# Fitting an antibody to YtxJ

The site on YtxJ, a bacillithiol system redox-active protein from Bacteroidota, poses a mixed chemical problem. Greasy side chains lie among charged ones and exposed backbone, so a binder must cover the former while giving the polar groups partners to replace water.

Target sequence: MGLFDKMFSSEKKQEKEEKSVTPWIDLNSMAQLDQLEERSKERTVAILKHSTTCGISRMVLKMFESDYNLDENEPIDLYFLDLRAHRDISNAIAERLRVKHESPQLIVLKNGEVVHHSSHQAISADKLKELI

Starting antibody Fv: VH: DVQLQESGPSLVKPSQTLSLTCSVTGDSIEYDEWSWIRKFPGNRLEYMGFVFDSESVLYNPSLKSRISITRDTSKNQYYLDLNSVTTEDTATYYCANDGLEYWGQGTLVTVSA VL: DIVLTQSPATLSVTPGNSVSLSCRASQSVDDDLHWYQQKSHESPRLLIKYVSELESGIPSRFSGSGSGTDFTLSINSVETEDFGMYFCQQENGFPFTFGGGTKLEIK

This is the structural model for those sequences.
Amino acid sequence: MGLFDKMFSSEKKQEKEEKSVTPWIDLNSMAQLDQLEERSKERTVAILKHSTTCGISRMVLKMFESDYNLDENEPIDLYFLDLRAHRDISNAIAERLRVKHESPQLIVLKNGEVVHHSSHQAISADKLKELI
Amino acid sequence: DVQLQESGPSLVKPSQTLSLTCSVTGDSIEYDEWSWIRKFPGNRLEYMGFVFDSESVLYNPSLKSRISITRDTSKNQYYLDLNSVTTEDTATYYCANDGLEYWGQGTLVTVSA
Amino acid sequence: DIVLTQSPATLSVTPGNSVSLSCRASQSVDDDLHWYQQKSHESPRLLIKYVSELESGIPSRFSGSGSGTDFTLSINSVETEDFGMYFCQQENGFPFTFGGGTKLEIK
Repeated sequence: MGLFDKMFSSEKKQEKEEKSVTPWIDLNSMAQLDQLEERSKERTVAILKHSTTCGISRMVLKMFESDYNLDENEPIDLYFLDLRAHRDISNAIAERLRVKHESPQLIVLKNGEVVHHSSHQAISADKLKELI
Repeated sequence: DVQLQESGPSLVKPSQTLSLTCSVTGDSIEYDEWSWIRKFPGNRLEYMGFVFDSESVLYNPSLKSRISITRDTSKNQYYLDLNSVTTEDTATYYCANDGLEYWGQGTLVTVSA
Repeated sequence: DIVLTQSPATLSVTPGNSVSLSCRASQSVDDDLHWYQQKSHESPRLLIKYVSELESGIPSRFSGSGSGTDFTLSINSVETEDFGMYFCQQENGFPFTFGGGTKLEIK
């Protein structure tokens, strides 16, 4: 056993390194939303719709962030939408993408088309790896 | 400003369906999630479930297929139906928003032959 | 289900003294731990969200601390209006669960 302190420090370091930083892009304007279809022609676009006061939405967000394991170089833009602050954007997403509104909800676009949507406890960061 | 009020019967017979209404004033229920909680004799609280703003639901597994939570945005109300009740369902029933910041006053429902 | 164990079950205190109420979780709930007060013939009242975030309108003599599995609600200089039941609640895993409560009563 090397140094017990070194082994303990290595375990703490490994634990922190396993917590990946989720590269959220705040979706907070209609102008950003207008750009997402074109953006999706070159990159996968994912939108997580989150309710800041909902316990289930918070639980889902935490699990998503914990399981997120894509490299920064992957061709994905990951958007975060605060539903309570941006009802107009949320309504526009449902209307334009023709996906029934749910909260929380993950929507994934490629080439201007919705290729995946899931809600509530079905939301999984592992799904993003399948859709790149 | 937000106020919630439970209404419904105070006495239900075993095997019947317990049906309660939560009336919400001061905000629209369309854009939030709404919960039912109950408190048994002996001060045990149980989170029963809630309805999402999409009208999807999430229920405590302990209640399985006995529970139904629905809403009517035109009346600004949401509802609890609990089927096949027994005396063990005797409790004070509360409606609340999903953050549990606003609670109704509670309604005691007794299940008795 | 995540079990929350509150202790003591009953706490007798003279107004003006300070108290601490314990809540322990059967597994980590991170900081998703909230505290409620319920007085006789009233509905529950949210006091503290996320361990230590005091709700608007709640007196500053209330405070919370802890993390993971071990949490404390503290009341500095208990007043007569503070007597009643206190519950902790977790929102880390569904179903969300409550502790069994601590009754705070006059000594």

Every structure and every verdict on binding here comes from computation, not experiment. Numbering runs sequentially along each chain. Antibody residues are marked heavy or light, and all others belong to the target. Each round is built on, and compared with, the best design so far.

## Aromatic contacts around Ile56 and Arg87

Q: Round 1 puts phenylalanine in place of heavy Tyr31, leucine in place of heavy Asp98 and asparagine in place of light Phe96. What happens?

A: The design is predicted to bind far worse. Originally, heavy Tyr31 rests on Arg87, heavy Asp98 on Cys54, and light Phe96 on Gly55 and Ile56. The variant has no reliable placement, so the harm cannot be traced to one change.

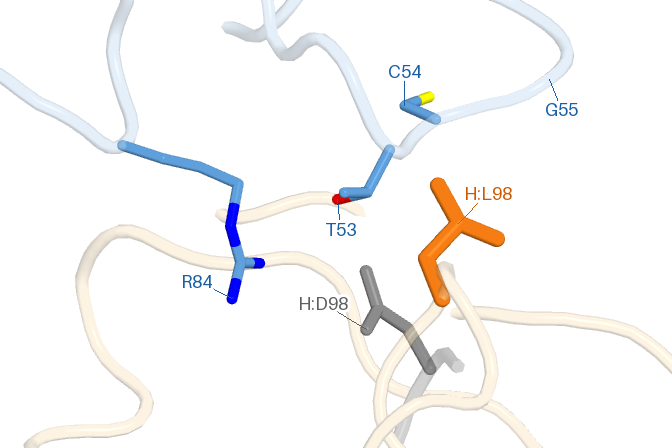
Leucine in place of heavy Asp98 near Cys54 and Gly55, with the old side chain gray, the new one orange and target residues blue. The close-ups each come from a single predicted structure, whose polar contacts are dashed; only those that persist from model to model count as bonds in the text.

Q: How does round 2 fare, with lysine in place of heavy Phe52 and methionine in place of light Tyr50?

A: It is a poorer predicted binder. The heavy ring covers Ile56, Ser103 and His120 in the starting design, and the light ring lies against Arg58. No trustworthy pose emerges without them, though a charge beside Ile56 is plausibly costly.

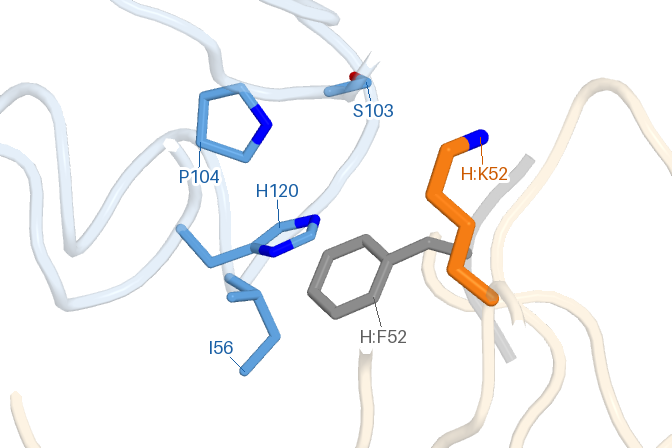
Lysine in place of heavy Phe52, with Ile56, Ser103 and His120.

Q: Round 3 combines phenylalanine in place of heavy Tyr31, valine in place of heavy Phe52, leucine in place of heavy Ser54 and methionine in place of light Phe94. What follows?

A: These changes are predicted to destabilize the complex, so the starting design stands. They remove rings from Ile56 and the hydroxyl that bonds to Glu102. The pose is too uncertain to show which loss matters.

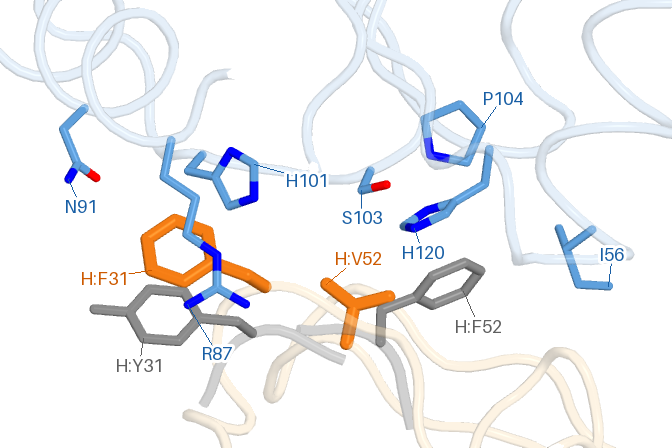
Valine in place of heavy Phe52 and phenylalanine in place of heavy Tyr31, with Ile56, Arg87 and His120.

## The arginine flanks

Q: What comes of round 4, with aspartate in place of heavy Glu33, glutamate in place of light Asp31, phenylalanine in place of light Tyr50 and tyrosine in place of light Phe94?

A: The design is predicted to bind better, and all four changes carry forward. Light Tyr94 reaches Met59 as well as Ile56, and light Phe50 stays against Arg58. Heavy 33 gives up its salt bridge to Arg84, and light 31 those to Arg58 and Lys62. Perhaps in compensation, light Glu91 now pairs with Arg58 and light Asn92 bonds to Lys62.

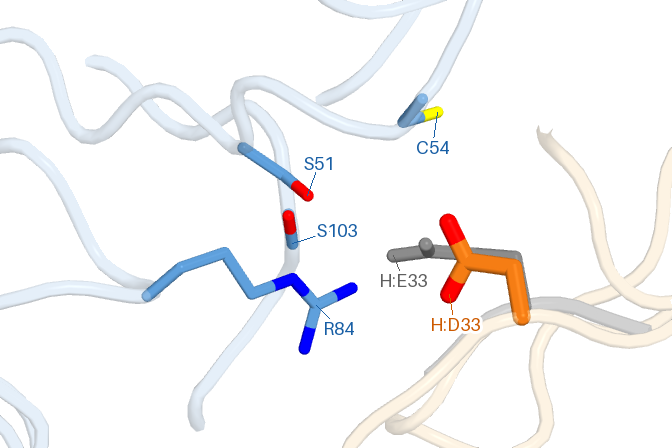
Aspartate in place of heavy Glu33, with Cys54 and Arg84.

Q: Round 5 brings tryptophan in place of heavy Tyr31, phenylalanine in place of light Tyr94 and methionine in place of light Phe96. What is the effect?

A: The trio is predicted to stabilize the complex and is kept. Heavy Tyr31 meets Arg87 and bonds to Arg84 through its backbone, whereas the broader tryptophan spreads across Arg87, Ser90, Asn91 and His101. Light Met96 adds Met59 to its Gly55 and Ile56 contacts, while light 94 lets Met59 go. The pose also shifts, so no single change earns the credit.

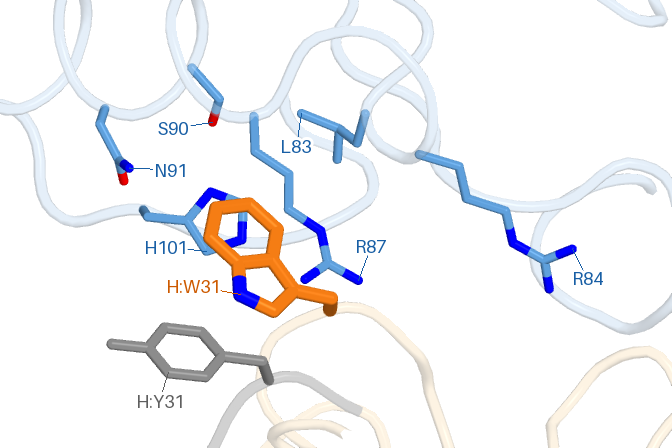
Tryptophan in place of heavy Tyr31, with Arg87, Ser90, Asn91 and His101.

Q: What does leucine in place of light Phe50 do on its own in round 6?

A: It gives a better predicted binder and is retained. The ring contacts Met7, Cys54 and Arg58, but leucine keeps only Arg58, while heavy Pro61 gains Phe8. The contacts leave the gain unexplained, though a smaller side chain may let the partners settle more comfortably.

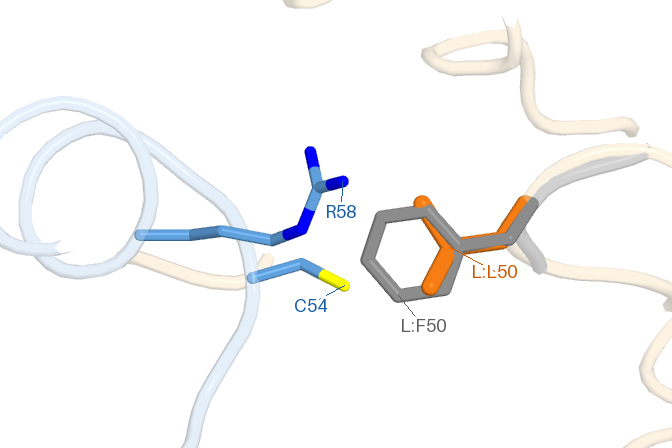
Leucine in place of light Phe50 beside Cys54 and Arg58, with the old binder laid onto the new pose.

## Light CDR3 and its neighbours

Q: Round 7 tries asparagine in place of heavy Asp33, serine in place of light Glu91, and tyrosine in place of both light Leu50 and light Met96. How does it compare?

A: It is a far poorer predicted binder. Heavy 33 loses its hydrogen bond to Ser57, and light 91 its bond to Gly55 and salt bridge to Arg58. Light Tyr50 still meets Arg58, while light Tyr96 trades contact with Gly55 and Met59 for a bond to the Ile56 backbone. This round alone cannot separate these effects.

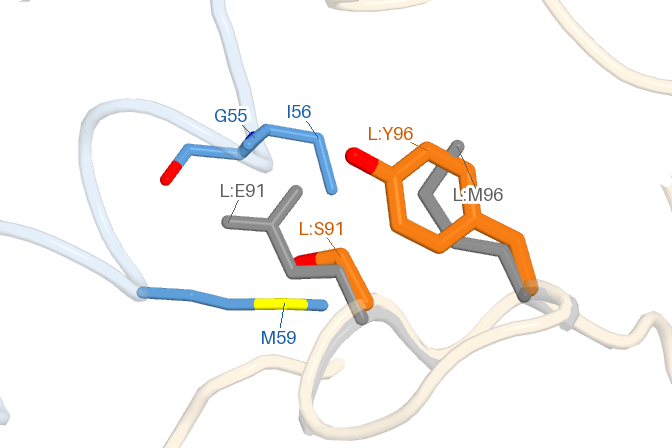
Tyrosine in place of light Met96 and serine in place of light Glu91 near Gly55, Ile56 and Met59, with the old binder laid onto the new pose.

Q: What about round 8, with serine in place of light Asn92 and leucine in place of light Gly93?

A: Predicted binding is essentially unchanged, and neither is adopted. Light 92 loses a backbone hydrogen bond to Lys13, and light Leu93 only grazes Met59 and the stretch from Lys6 to Ser9, probably burying little.

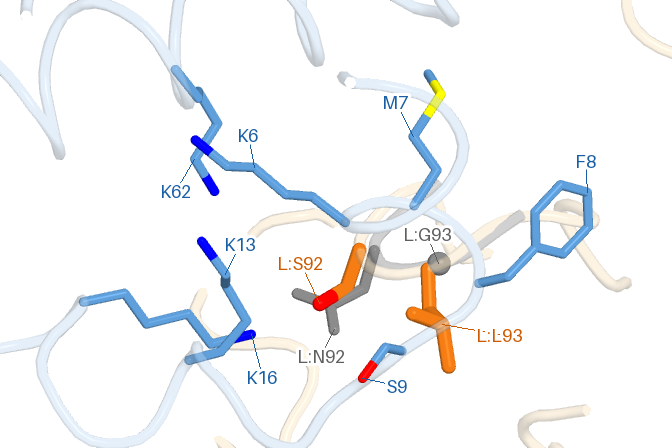
Leucine in place of light Gly93 and serine in place of light Asn92, with Met7, Phe8 and Lys13.

Q: Round 9 uses just asparagine in place of heavy Asp33 and serine in place of light Glu91. What results?

A: This pair is predicted to bind better and joins the best design so far. Heavy Asn33 bonds to the Ser103 backbone instead of Ser57. Light Ser91 bonds to the Cys54 backbone, giving up Gly55 and Arg58. Neutral groups may suit these spots because they cost less to strip of water. The comparison also points to one or both tyrosines as the trouble in round 7.

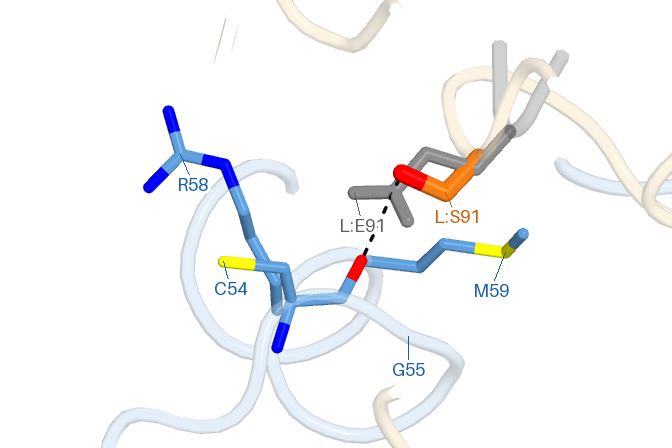
Serine in place of light Glu91, with Cys54, Gly55 and Arg58.

Q: Does tryptophan in place of light Asn92 matter in round 10?

A: Predicted binding stays about level, so asparagine remains. It only brushes Met59 and Lys62, whereas tryptophan leans on Lys12 and bonds to it through the backbone. Light Asp30 ends up near Glu15, a repulsion that may cancel any benefit.

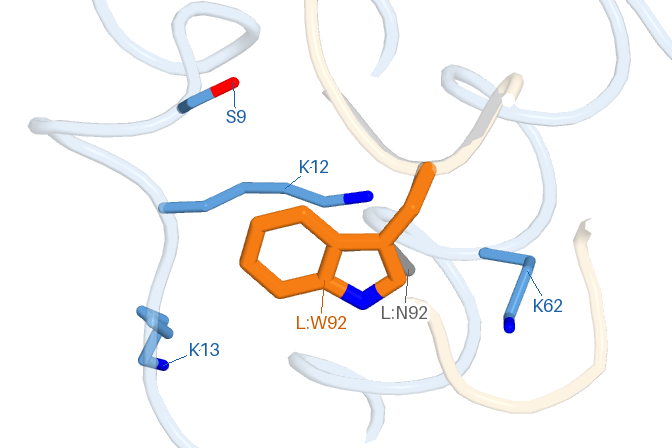
Tryptophan in place of light Asn92, with Lys12 and Lys62.

## Heavy CDR2 and CDR3

Q: In round 11, what follows from tyrosine in place of heavy Phe50, aspartate in place of heavy Tyr102 and phenylalanine in place of light Leu50?

A: The complex is predicted to be destabilized. Heavy Tyr50 keeps Ile56 and adds a bond to His120, but heavy Phe52 loses Ile56 and Pro104. Heavy 102 gives up only a faint touch on Arg84. Light Phe50 meets Cys54 and Arg58 as leucine does, although round 6 suggests it contributes to the decline.

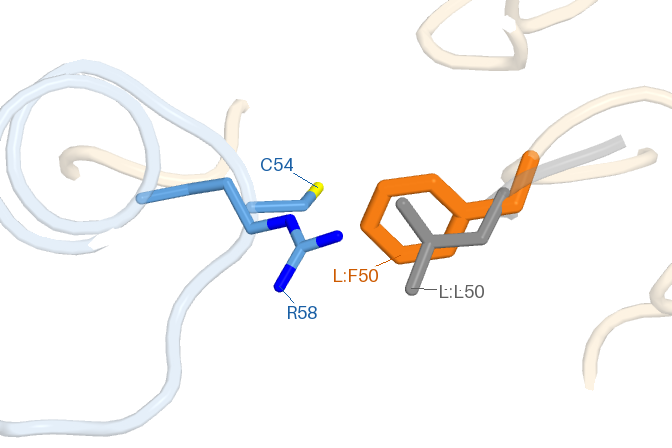
Phenylalanine in place of light Leu50, with Cys54 and Arg58.

Q: Round 12 places histidine in place of heavy Asp53 and tryptophan in place of heavy Asp98. How does the complex respond?

A: It is predicted to be greatly destabilized. Heavy Asp98 hydrogen-bonds to Thr53, Ser57 and the backbone of Ile56 and Ser57, a nest of donors well suited to a small carboxylate. Tryptophan lies against Ile56, Ser57 and Pro104 without those bonds. Heavy His53 removes a repulsion with Glu102 but forfeits bonds to Ser103 and His120. Either loss could be responsible.

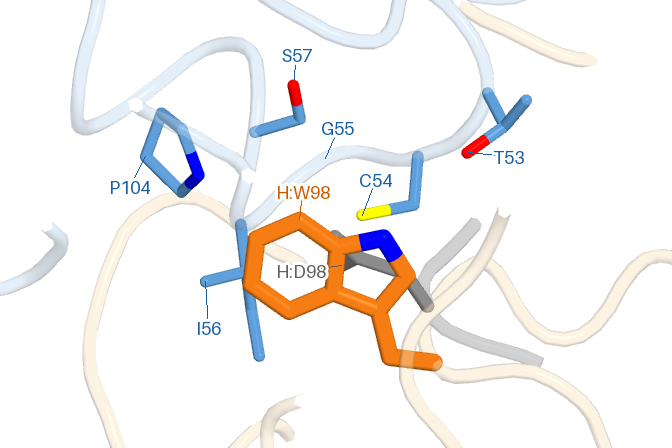
Tryptophan in place of heavy Asp98, with Thr53, Ile56, Ser57 and Pro104.

Q: What does round 13 show, with tyrosine in place of heavy Phe52?

A: The design is predicted to bind about equally well, and phenylalanine stays. Tyrosine keeps His120 but exchanges Ile56 and Pro104 for contact and a hydrogen bond with Gln121, apparently an even trade.

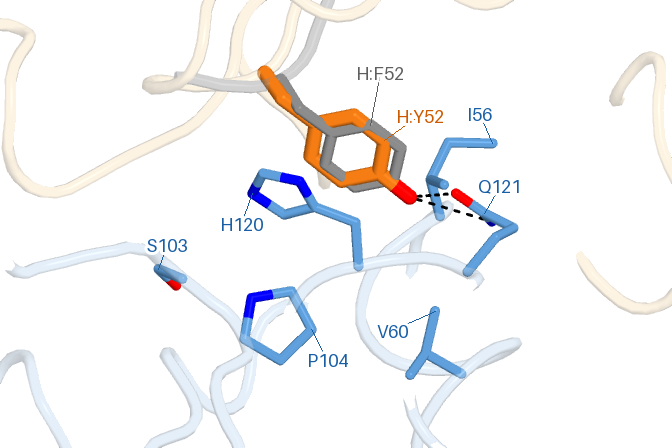
Tyrosine in place of heavy Phe52, with Ile56, Pro104, His120 and Gln121.

## The CDR1 loops and the Ile56 patch

Q: Round 14 has arginine in place of heavy Asp27 and threonine in place of light Asp32. What happens?

A: A much poorer predicted binder results. Heavy 27 turns a salt bridge with Arg87 into a repulsion. Light Thr32 still touches Arg58 but cannot keep the aspartate's salt bridges to it and Lys62. Both flanks thus lose charge complementarity, the likely cause.

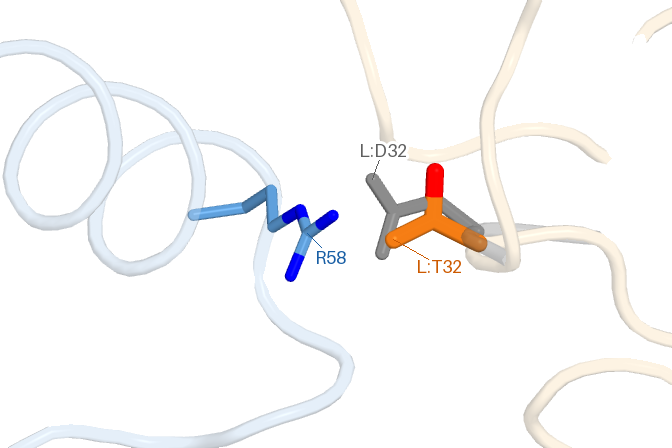
Threonine in place of light Asp32 beside Arg58, with the old binder laid onto the new pose.

Q: How does round 15 turn out, with glutamine in place of heavy Trp31, tyrosine in place of light Glu31, isoleucine in place of light Gly93 and glycine in place of light Phe94?

A: Predicted binding is far worse, with no dependable pose. The changes remove the indole over Arg87, an acid paired with Arg58 and Lys62, and the ring against Phe8, Ile56 and Met59. Their separate costs are unknown.

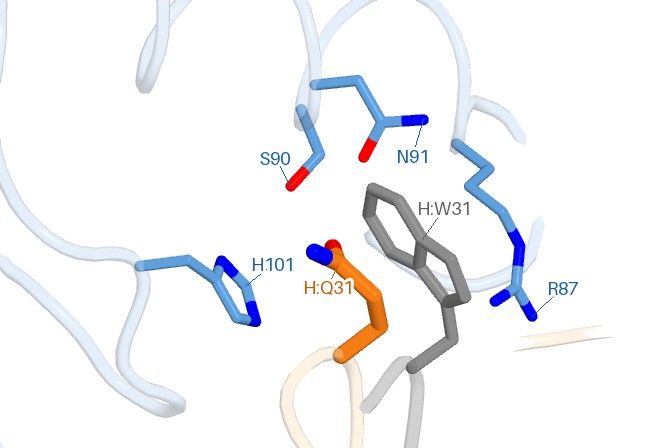
Glutamine in place of heavy Trp31, with Arg87, Ser90, Asn91 and His101.

Q: What of round 16, with arginine in place of both heavy Asn33 and light Phe94, and histidine in place of heavy Leu58?

A: The changes are predicted to destabilize the complex severely. Heavy Arg33 adds bonds to Ser57 and His120, but the pose moves and heavy His58 abandons the leucine's contacts with Phe4 and Ile56. Light Arg94 loses Met7 and Phe8. Both arginines press against Ile56, probably a poor environment for charge.

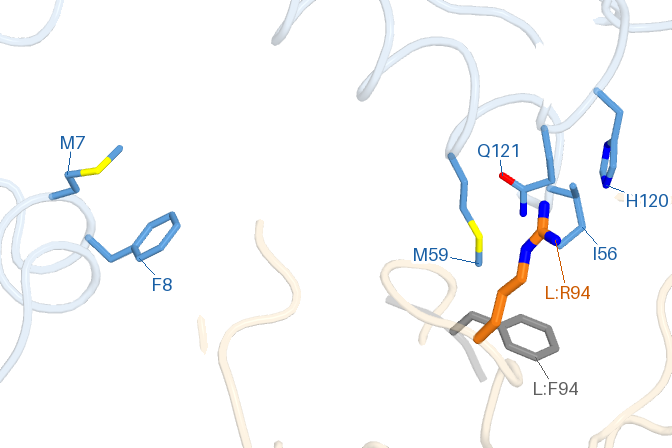
Arginine in place of light Phe94, with Phe8, Ile56 and Met59.

## What the site asks of a binder

The best design overall comes from round 9 and is predicted to bind far better than the start. It has acquired heavy Trp31 and Asn33, and light Glu31, Leu50, Ser91 and Met96.

Final sequence: VH: DVQLQESGPSLVKPSQTLSLTCSVTGDSIEWDNWSWIRKFPGNRLEYMGFVFDSESVLYNPSLKSRISITRDTSKNQYYLDLNSVTTEDTATYYCANDGLEYWGQGTLVTVSA VL: DIVLTQSPATLSVTPGNSVSLSCRASQSVDEDLHWYQQKSHESPRLLIKLVSELESGIPSRFSGSGSGTDFTLSINSVETEDFGMYFCQQSNGFPMTFGGGTKLEIK

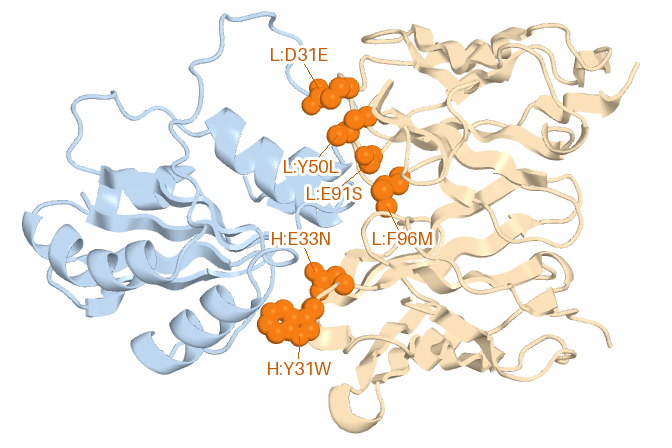
The final complex, with the target pale blue, the binder pale orange and side chains that differ from the start as orange spheres.

The predictions favor hydrophobic cover around Ile56 and Met59, supplied by heavy Phe50, Phe52 and Leu58 and light Phe94 and Met96. Tyrosine is tolerated at heavy 52, and leucine is preferred to phenylalanine at light 50.

They also favor small polar groups facing the target's backbone: heavy Asn33, Asp53 and Asp98, and light Ser91. On the flanks, heavy Trp31 and Asp27 meet Arg87, heavy Glu101 pairs with Arg84, and the acids at light 30 to 32 face Arg58 and Lys62. Extra bulk at light 92 or 93 brings no predicted gain.

Most positions were changed only in groups, so the cautions are inferences: avoid positive charge beside Ile56, bulky residues at heavy 98, and removal of the acids facing the basic flanks.